The target was the hydrogenase maturation nickel metallochaperone HypA from Pseudomonadota, possibly a single domain of it.

Target sequence: MHEAHLMKDFIHKIEQIAVQEKAKKVTSVRVWLGALTNMSSAHFMEHFMQSSVGTIAEGALVETVISTDFLDKNAQNIIIDSLEVDL

Starting nanobody, numbered sequentially like the target: QVQLVESGGGLVQAGGSLRLSCAASGFTFRITYLWWYRQAPGKEREWVAAIYNGRDNTWYADSVKGRFTISRDNAKNTVYLQMNSLKPEDTAVYYCNVFYRDSDGYLDSYWGQGTQVTVSA

This is the structural model for those sequences.
Amino acid sequence: MHEAHLMKDFIHKIEQIAVQEKAKKVTSVRVWLGALTNMSSAHFMEHFMQSSVGTIAEGALVETVISTDFLDKNAQNIIIDSLEVDL
Amino acid sequence: QVQLVESGGGLVQAGGSLRLSCAASGFTFRITYLWWYRQAPGKEREWVAAIYNGRDNTWYADSVKGRFTISRDNAKNTVYLQMNSLKPEDTAVYYCNVFYRDSDGYLDSYWGQGTQVTVSA
Repeated sequence: MHEAHLMKDFIHKIEQIAVQEKAKKVTSVRVWLGALTNMSSAHFMEHFMQSSVGTIAEGALVETVISTDFLDKNAQNIIIDSLEVDL
Repeated sequence: QVQLVESGGGLVQAGGSLRLSCAASGFTFRITYLWWYRQAPGKEREWVAAIYNGRDNTWYADSVKGRFTISRDNAKNTVYLQMNSLKPEDTAVYYCNVFYRDSDGYLDSYWGQGTQVTVSA
């Protein structure tokens, strides 16, 4: 699985939501990690911080929830549970 | 000339403390994040801690949380890693680095030379 593609798409999704909400900045992200993504919390946070440089999500706090359900329909996906923003 | 210079490493007994410094100079872009990584002999480089300049946000790998503290002195353009309750497992070369977007928008990085930390039993 291509982690770089998943992270790029994830950051892009965050940017789209932030624009729709007219946010100035994203301050916190809660993310659900599918069991088949093969990402630890630390690994996700490292890649998120790297990929967020220069975007509206730069500097955001990250909270991860890692699924252990390999049969979940979203087992291969990264899902935004919630965003906190500054207006 | 872009430079990241780590210092403060040394030999310390288990349970001891060290304070590492990373001095940054010569960058033409605003450094927003600074990371500490470490690499023990025969192991892959692993992330340790990060700090964001825009807010008082810090992050730590699980293996060091509660023992290490990252901080920044913006006036000196220097980031510190306070390492307490050191264990032999913390023995490694410690590197600081920055990530940035180049003129084409690609993510790139710059690394220091590293400083050795050795923790004896």

All structures and changes in binding were computed, not measured.

The first candidate mutated the nanobody's Thr32 to Ile in CDR1 and Phe99 to Ile in CDR3, and was a poorer predicted binder than the starting design. Thr32 had hydrogen-bonded to target Glu58, which isoleucine's side chain cannot do, and Phe99 had rested against target Gln50. The candidate could not be placed reliably on HypA, so the cause remained unclear.

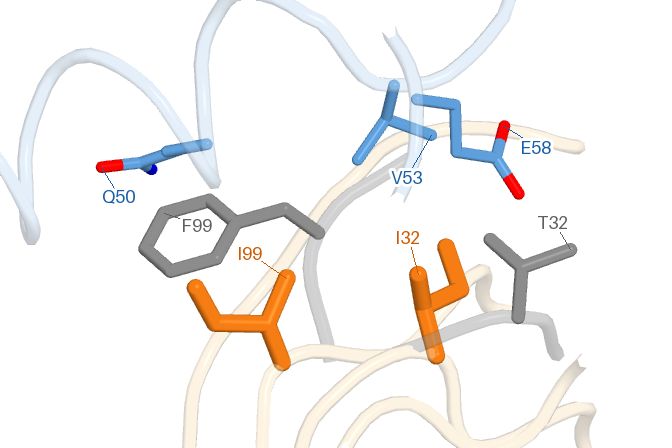
Thr32 to Ile and Phe99 to Ile near target Gln50, Val53 and Glu58, with old side chains gray, new ones orange and target residues blue. Here and below, any dashes link polar atoms that lie close in one sampled model; a bond that most other predictions lack is treated as absent in the text.

Tyr33 to His in CDR1, with Tyr52 to Trp in CDR2, was predicted to be deleterious. Tyr33 had lain against target Met49, Val53, Glu58 and Gly59, hydrogen-bonding to Ser52 and the Gly59 backbone, while Tyr52 had covered Glu58 and Gly59. No dependable complex emerged. The shorter histidine may have been unable to span the same surface.

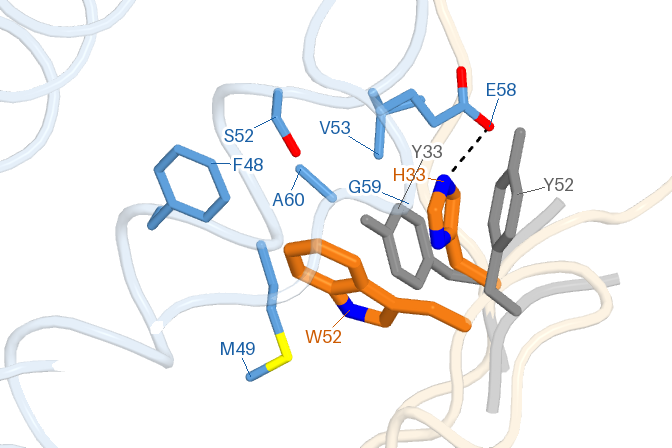
Tyr33 to His and Tyr52 to Trp near target Met49, Ser52, Val53, Glu58 and Gly59.

Tyr33 to Gln alone came out far behind in the prediction. The binding mode was again uncertain. Glutamine can form hydrogen bonds but has no broad ring to lay against target Met49 and Val53, which suggested that polarity was not enough here.

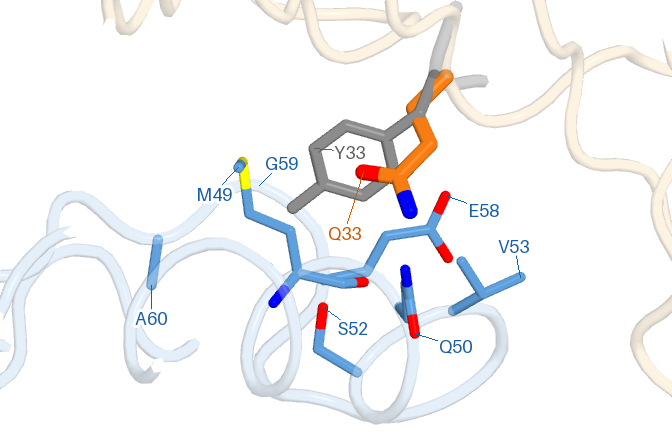
Tyr33 to Gln, overlaid on the earlier design's pose, near target Met49, Ser52, Val53 and Gly59.

Ala50 to Gly in CDR2 and Leu107 to Tyr in CDR3 gave a much poorer predicted binder. Ala50 had touched target Met49, and Leu107 target Gln50. Glycine removed a methyl group and tyrosine added bulk, but without a trustworthy model neither could be singled out.

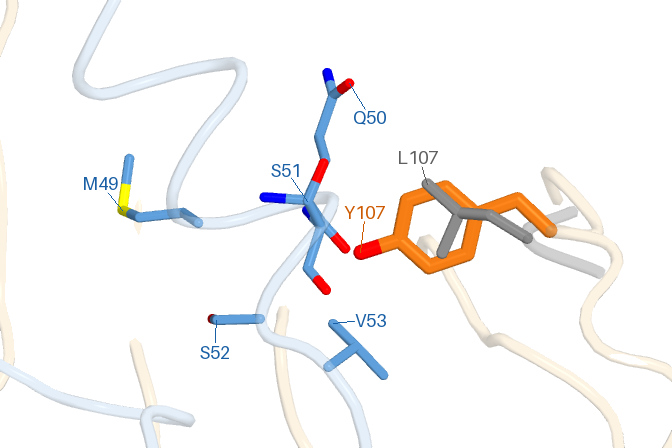
Leu107 to Tyr, overlaid on the earlier design's pose, near target Gln50 and Val53.

Phe99 to Thr with Leu107 to Asn, both in CDR3, was predicted to be strongly beneficial. Both old side chains had leaned on target Gln50. Thr99 only grazed Gln50 and Val53, whereas Asn107 hydrogen-bonded to the Gln50 backbone and lay against Val53. Elsewhere, the nanobody's Arg30 gained a salt bridge to target Glu58 as Thr32 lost its hydrogen bond there, and Trp35 exchanged target Gln50 for Glu46. Smaller, polar residues may have let the nanobody settle more favorably, though their separate contributions were unknown. This candidate became the current lead.

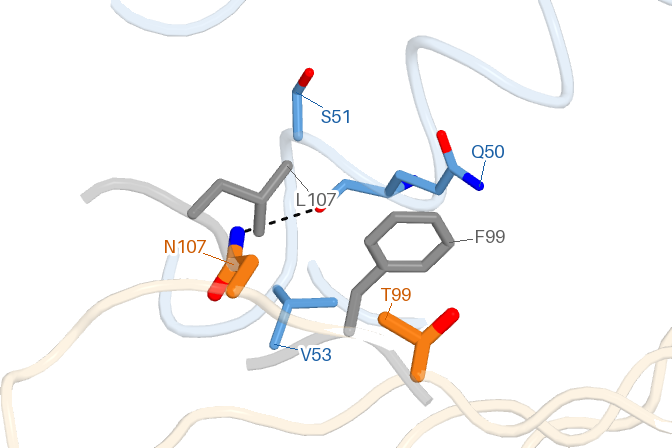
Phe99 to Thr and Leu107 to Asn near target Gln50, Ser51 and Val53.

Next came Tyr33 to Pro with Tyr52 to Trp, which fell far behind the current lead in the prediction. The model found no convincing placement. Proline could supply neither Tyr33's reach across target Met49 and Val53 nor its side-chain hydrogen bonding, and may also have distorted CDR1. Tyr52 had by then been hydrogen-bonding to target Glu58.

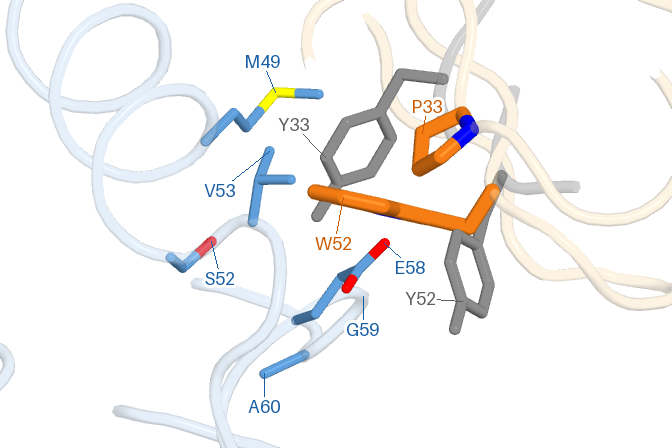
Tyr33 to Pro and Tyr52 to Trp near target Met49, Val53, Glu58 and Gly59.

In CDR2, Arg55 to Met and Trp59 to Ile were together predicted to be strongly deleterious. Arg55 had only brushed target Lys25, Thr27 and Asp86, and Met55 made no lasting contact. Trp59 had covered target Met45, Met49, Gly59 and Leu61, whereas Ile59 reached just Met49, and Tyr33 also stopped resting on target Gly59. Poorer coverage of this largely hydrophobic patch was a plausible cause.

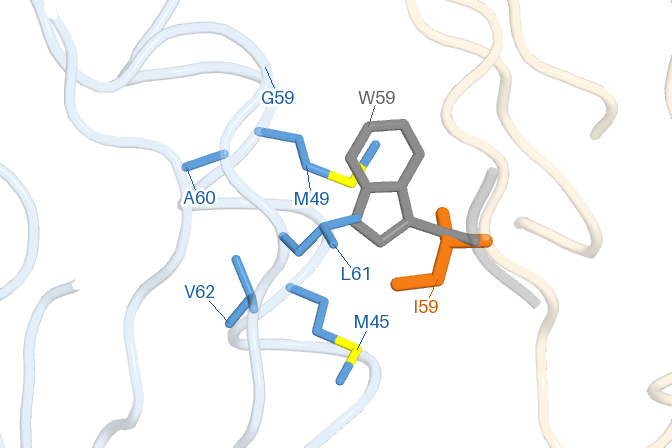
Trp59 to Ile near target Met45, Met49, Gly59 and Leu61.

A candidate with Thr32 to Arg and Tyr52 to Lys was a far poorer predicted binder. Both original residues had contacted target Glu58, so positive charges might have seemed complementary, yet the position on HypA became uncertain. Long, flexible side chains may have been poor substitutes for a compact threonine and a flat ring.

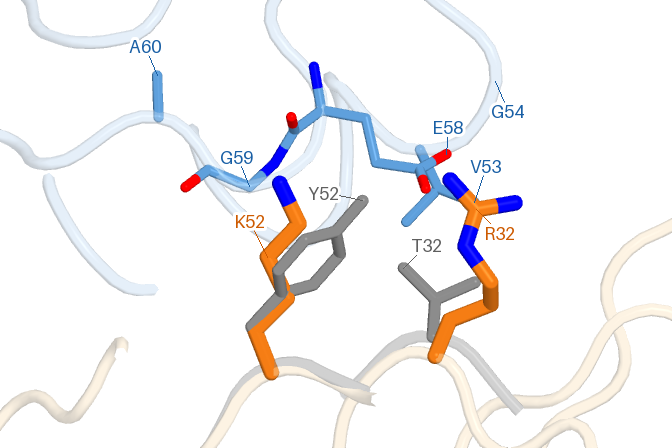
Thr32 to Arg and Tyr52 to Lys, overlaid on the earlier design's pose, near target Val53, Glu58 and Gly59.

Tyr33 to Phe, paired with Asn57 to Leu in CDR2, came out far behind in the prediction. Each original residue had hydrogen-bonded to the backbone of target Gly59, and Asn57 had also touched Leu61. The replacements kept similar shapes but lacked polar groups. No reliable complex was obtained, consistent with a need for at least one of those bonds.

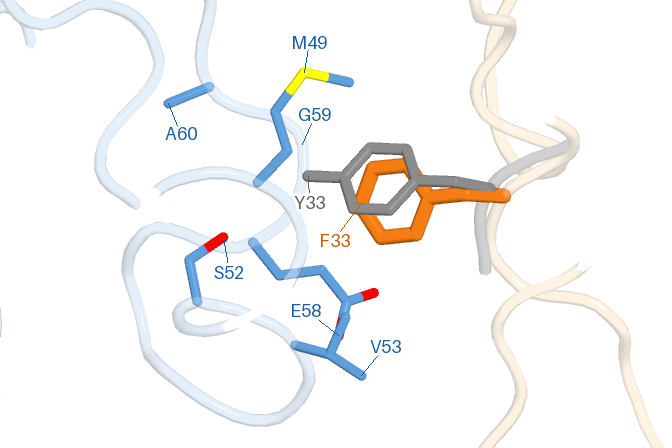
Tyr33 to Phe, overlaid on the earlier design's pose, near target Met49, Ser52, Val53 and Gly59.

On its own, Thr32 to Leu was predicted to be highly deleterious. Thr32 had fitted against target Val53 and Glu58, while Leu32 retained only Val53. Tyr33 gained a hydrogen bond to the target's Met49 backbone, but the nanobody's Arg55 came close to the similarly charged target Lys25. The larger leucine may have nudged the nanobody into a less favorable position.

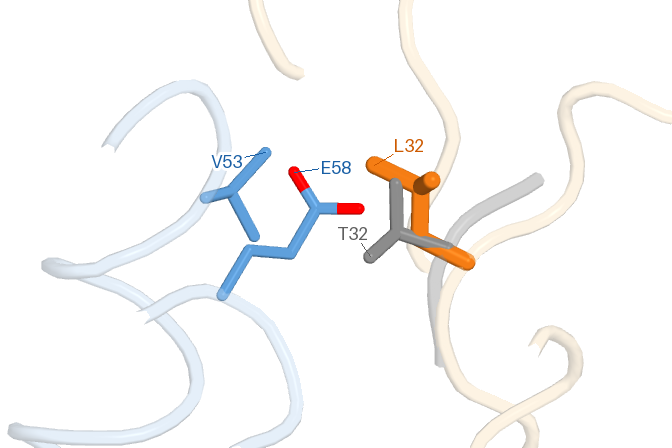
Thr32 to Leu near target Val53 and Glu58.

Trp59 to Tyr produced a better predicted binder. Like tryptophan, tyrosine covered target Met45, Met49 and Leu61, but it also touched Ala60 and hydrogen-bonded to the backbone at Gly59 and Ala60. The nanobody's Trp35 regained contact with target Gln50. A ring tipped with a hydroxyl apparently suited a hydrophobic patch bordered by exposed backbone. The mutation joined Thr99 and Asn107 in the current lead.

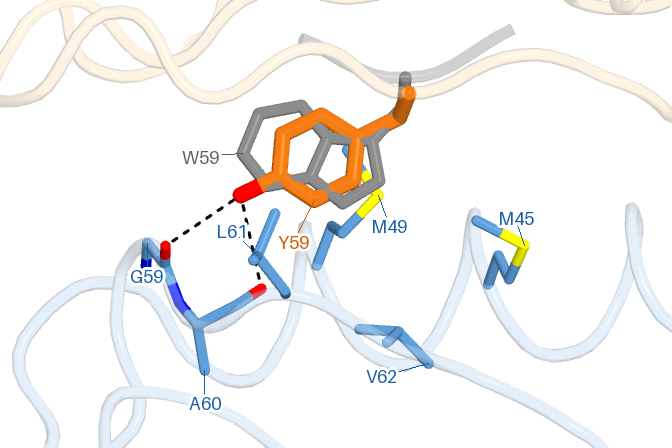
Trp59 to Tyr near target Met45, Met49, Gly59, Ala60 and Leu61.

Combining Asn57 to Phe with Asn107 to Tyr gave a much poorer predicted binder. Phe57 still touched target Leu61 but lost the hydrogen bond to the Gly59 backbone, and Tyr107 lay against target Gln50 instead of Val53. Tyr33 also lost its hydrogen bond to target Ser52 and its packing against Gly59. Either bulky ring could have disturbed the fit.

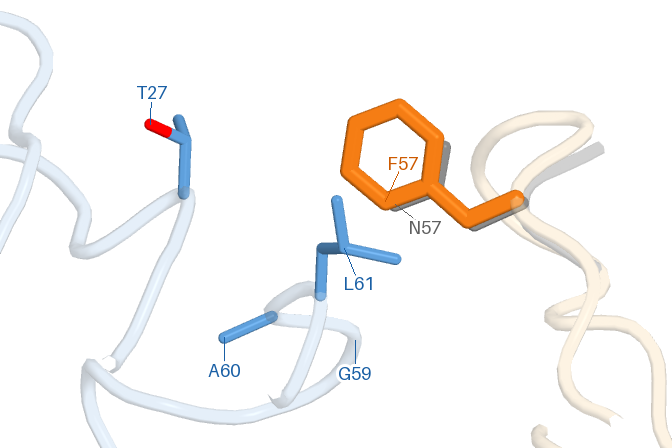
Asn57 to Phe near target Thr27, Gly59 and Leu61.

Tyr52 to His together with Tyr59 to Asn came out behind in the prediction. His52 preserved the tyrosine's contacts with target Glu58 and Gly59. Asn59 still touched target Met45 and Met49 and bonded to the backbone, now at Ala60 and Val62, but no longer reached Leu61. Tyr33 lost some contacts, and Arg55 approached target Lys25. The changes pointed more toward position 59, without isolating it.

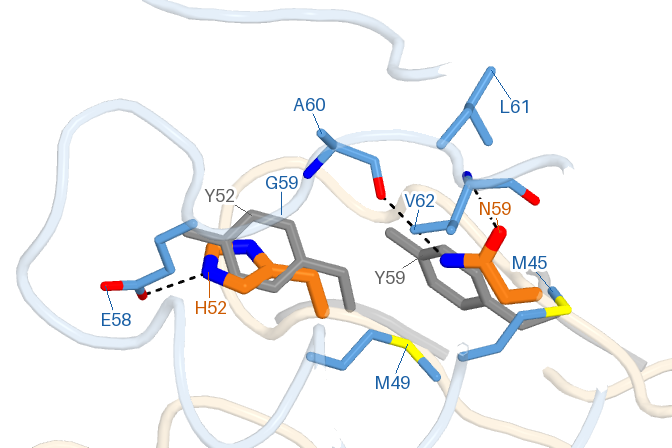
Tyr52 to His and Tyr59 to Asn near target Met45, Met49, Glu58, Ala60, Leu61 and Val62.

Tyr52 to Trp by itself was predicted to be neutral, and the current lead was kept. Tryptophan maintained the hydrogen bond to target Glu58 and the packing on Glu58 and Gly59, and additionally reached Lys25. This tolerance suggested that the Tyr33 mutations had driven the losses in the earlier pairs containing Trp52, although those arose in different backgrounds.

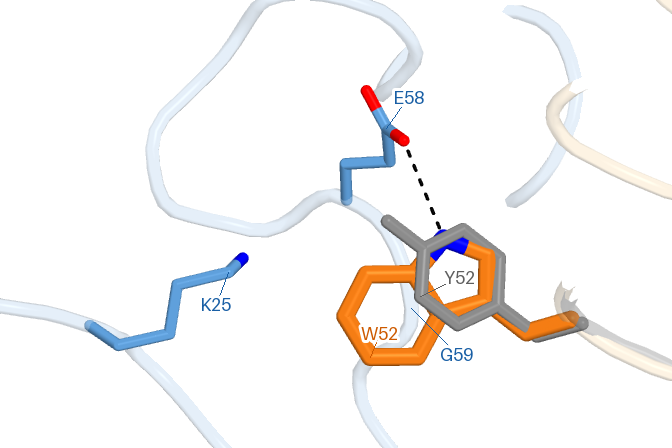
Tyr52 to Trp near target Lys25, Glu58 and Gly59.

Asn57 to Arg was a poorer predicted binder. Arginine stayed against target Leu61 but hydrogen-bonded to the backbone of Thr27 instead of Gly59. The salt bridge from the nanobody's Arg30 to target Glu58 disappeared, as did Tyr33's bond to Ser52 and packing on Gly59. The short asparagine seemed better able to hold CDR2 against that target loop.

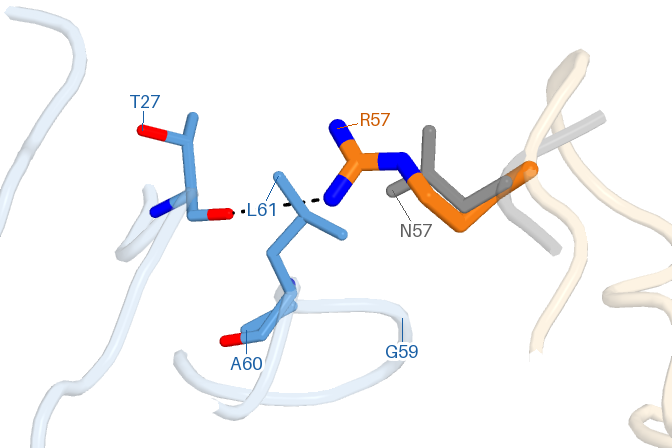
Asn57 to Arg near target Thr27, Gly59 and Leu61.

Thr32 to Val, with Asp108 to Gly in CDR3, came out ahead in the prediction. Thr32 had been touching only target Val53 in the current lead, whereas the similarly sized Val32 fitted against both Val53 and Glu58. Neither residue at 108 made a persistent target contact. Tyr33 lost its hydrogen bond to target Ser52, and Arg101 its bond to the Val53 backbone. Better packing by valine may have helped, but so might a change in CDR3 flexibility or charge. Both mutations were kept.

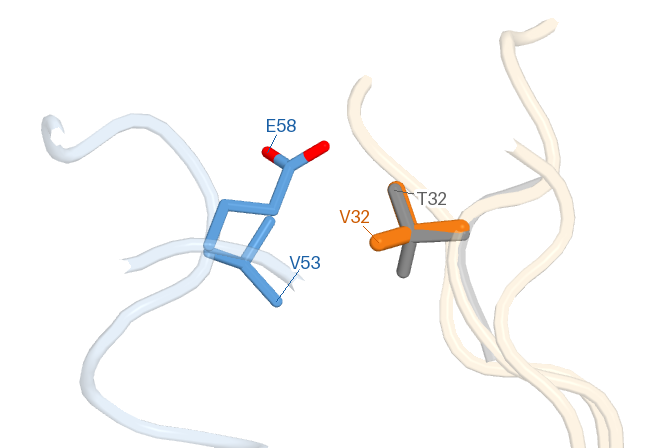
Thr32 to Val near target Val53 and Glu58.

That candidate was the best overall, carrying Val32, Tyr59, Thr99, Asn107 and Gly108. It was a far better predicted binder than the starting design, and its interface was modelled with confidence.

Final nanobody: QVQLVESGGGLVQAGGSLRLSCAASGFTFRIVYLWWYRQAPGKEREWVAAIYNGRDNTYYADSVKGRFTISRDNAKNTVYLQMNSLKPEDTAVYYCNVTYRDSDGYNGSYWGQGTQVTVSA

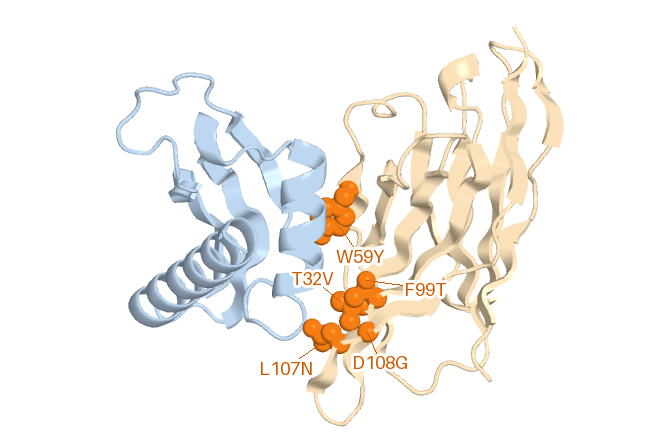
The final complex, with HypA pale blue, the nanobody pale orange and side chains differing from the start as orange spheres.

Overall, the predictions favored aromatic cover for the target's Met45, Met49, Val53 and Leu61, combined with hydrogen bonds to its backbone at Gly59 and Ala60. On the nanobody, that meant tyrosines at 33 and 59 and a short, polar asparagine at 57. Trp35, Tyr37 and Trp47 lay along the target helix around Glu46, though they were never varied. Target Glu58 was met by Arg30, a hydrogen-bonding aromatic at 52 and a compact residue at 32, while Arg55 ended up paired with target Asp86. Near target Gln50 and Val53, the small, polar pair Thr99 and Asn107 was preferred. The predictions argued against replacing Tyr33, enlarging residues 32, 57 or 107, or losing the ring at 59, although several of these changes were tried only in pairs.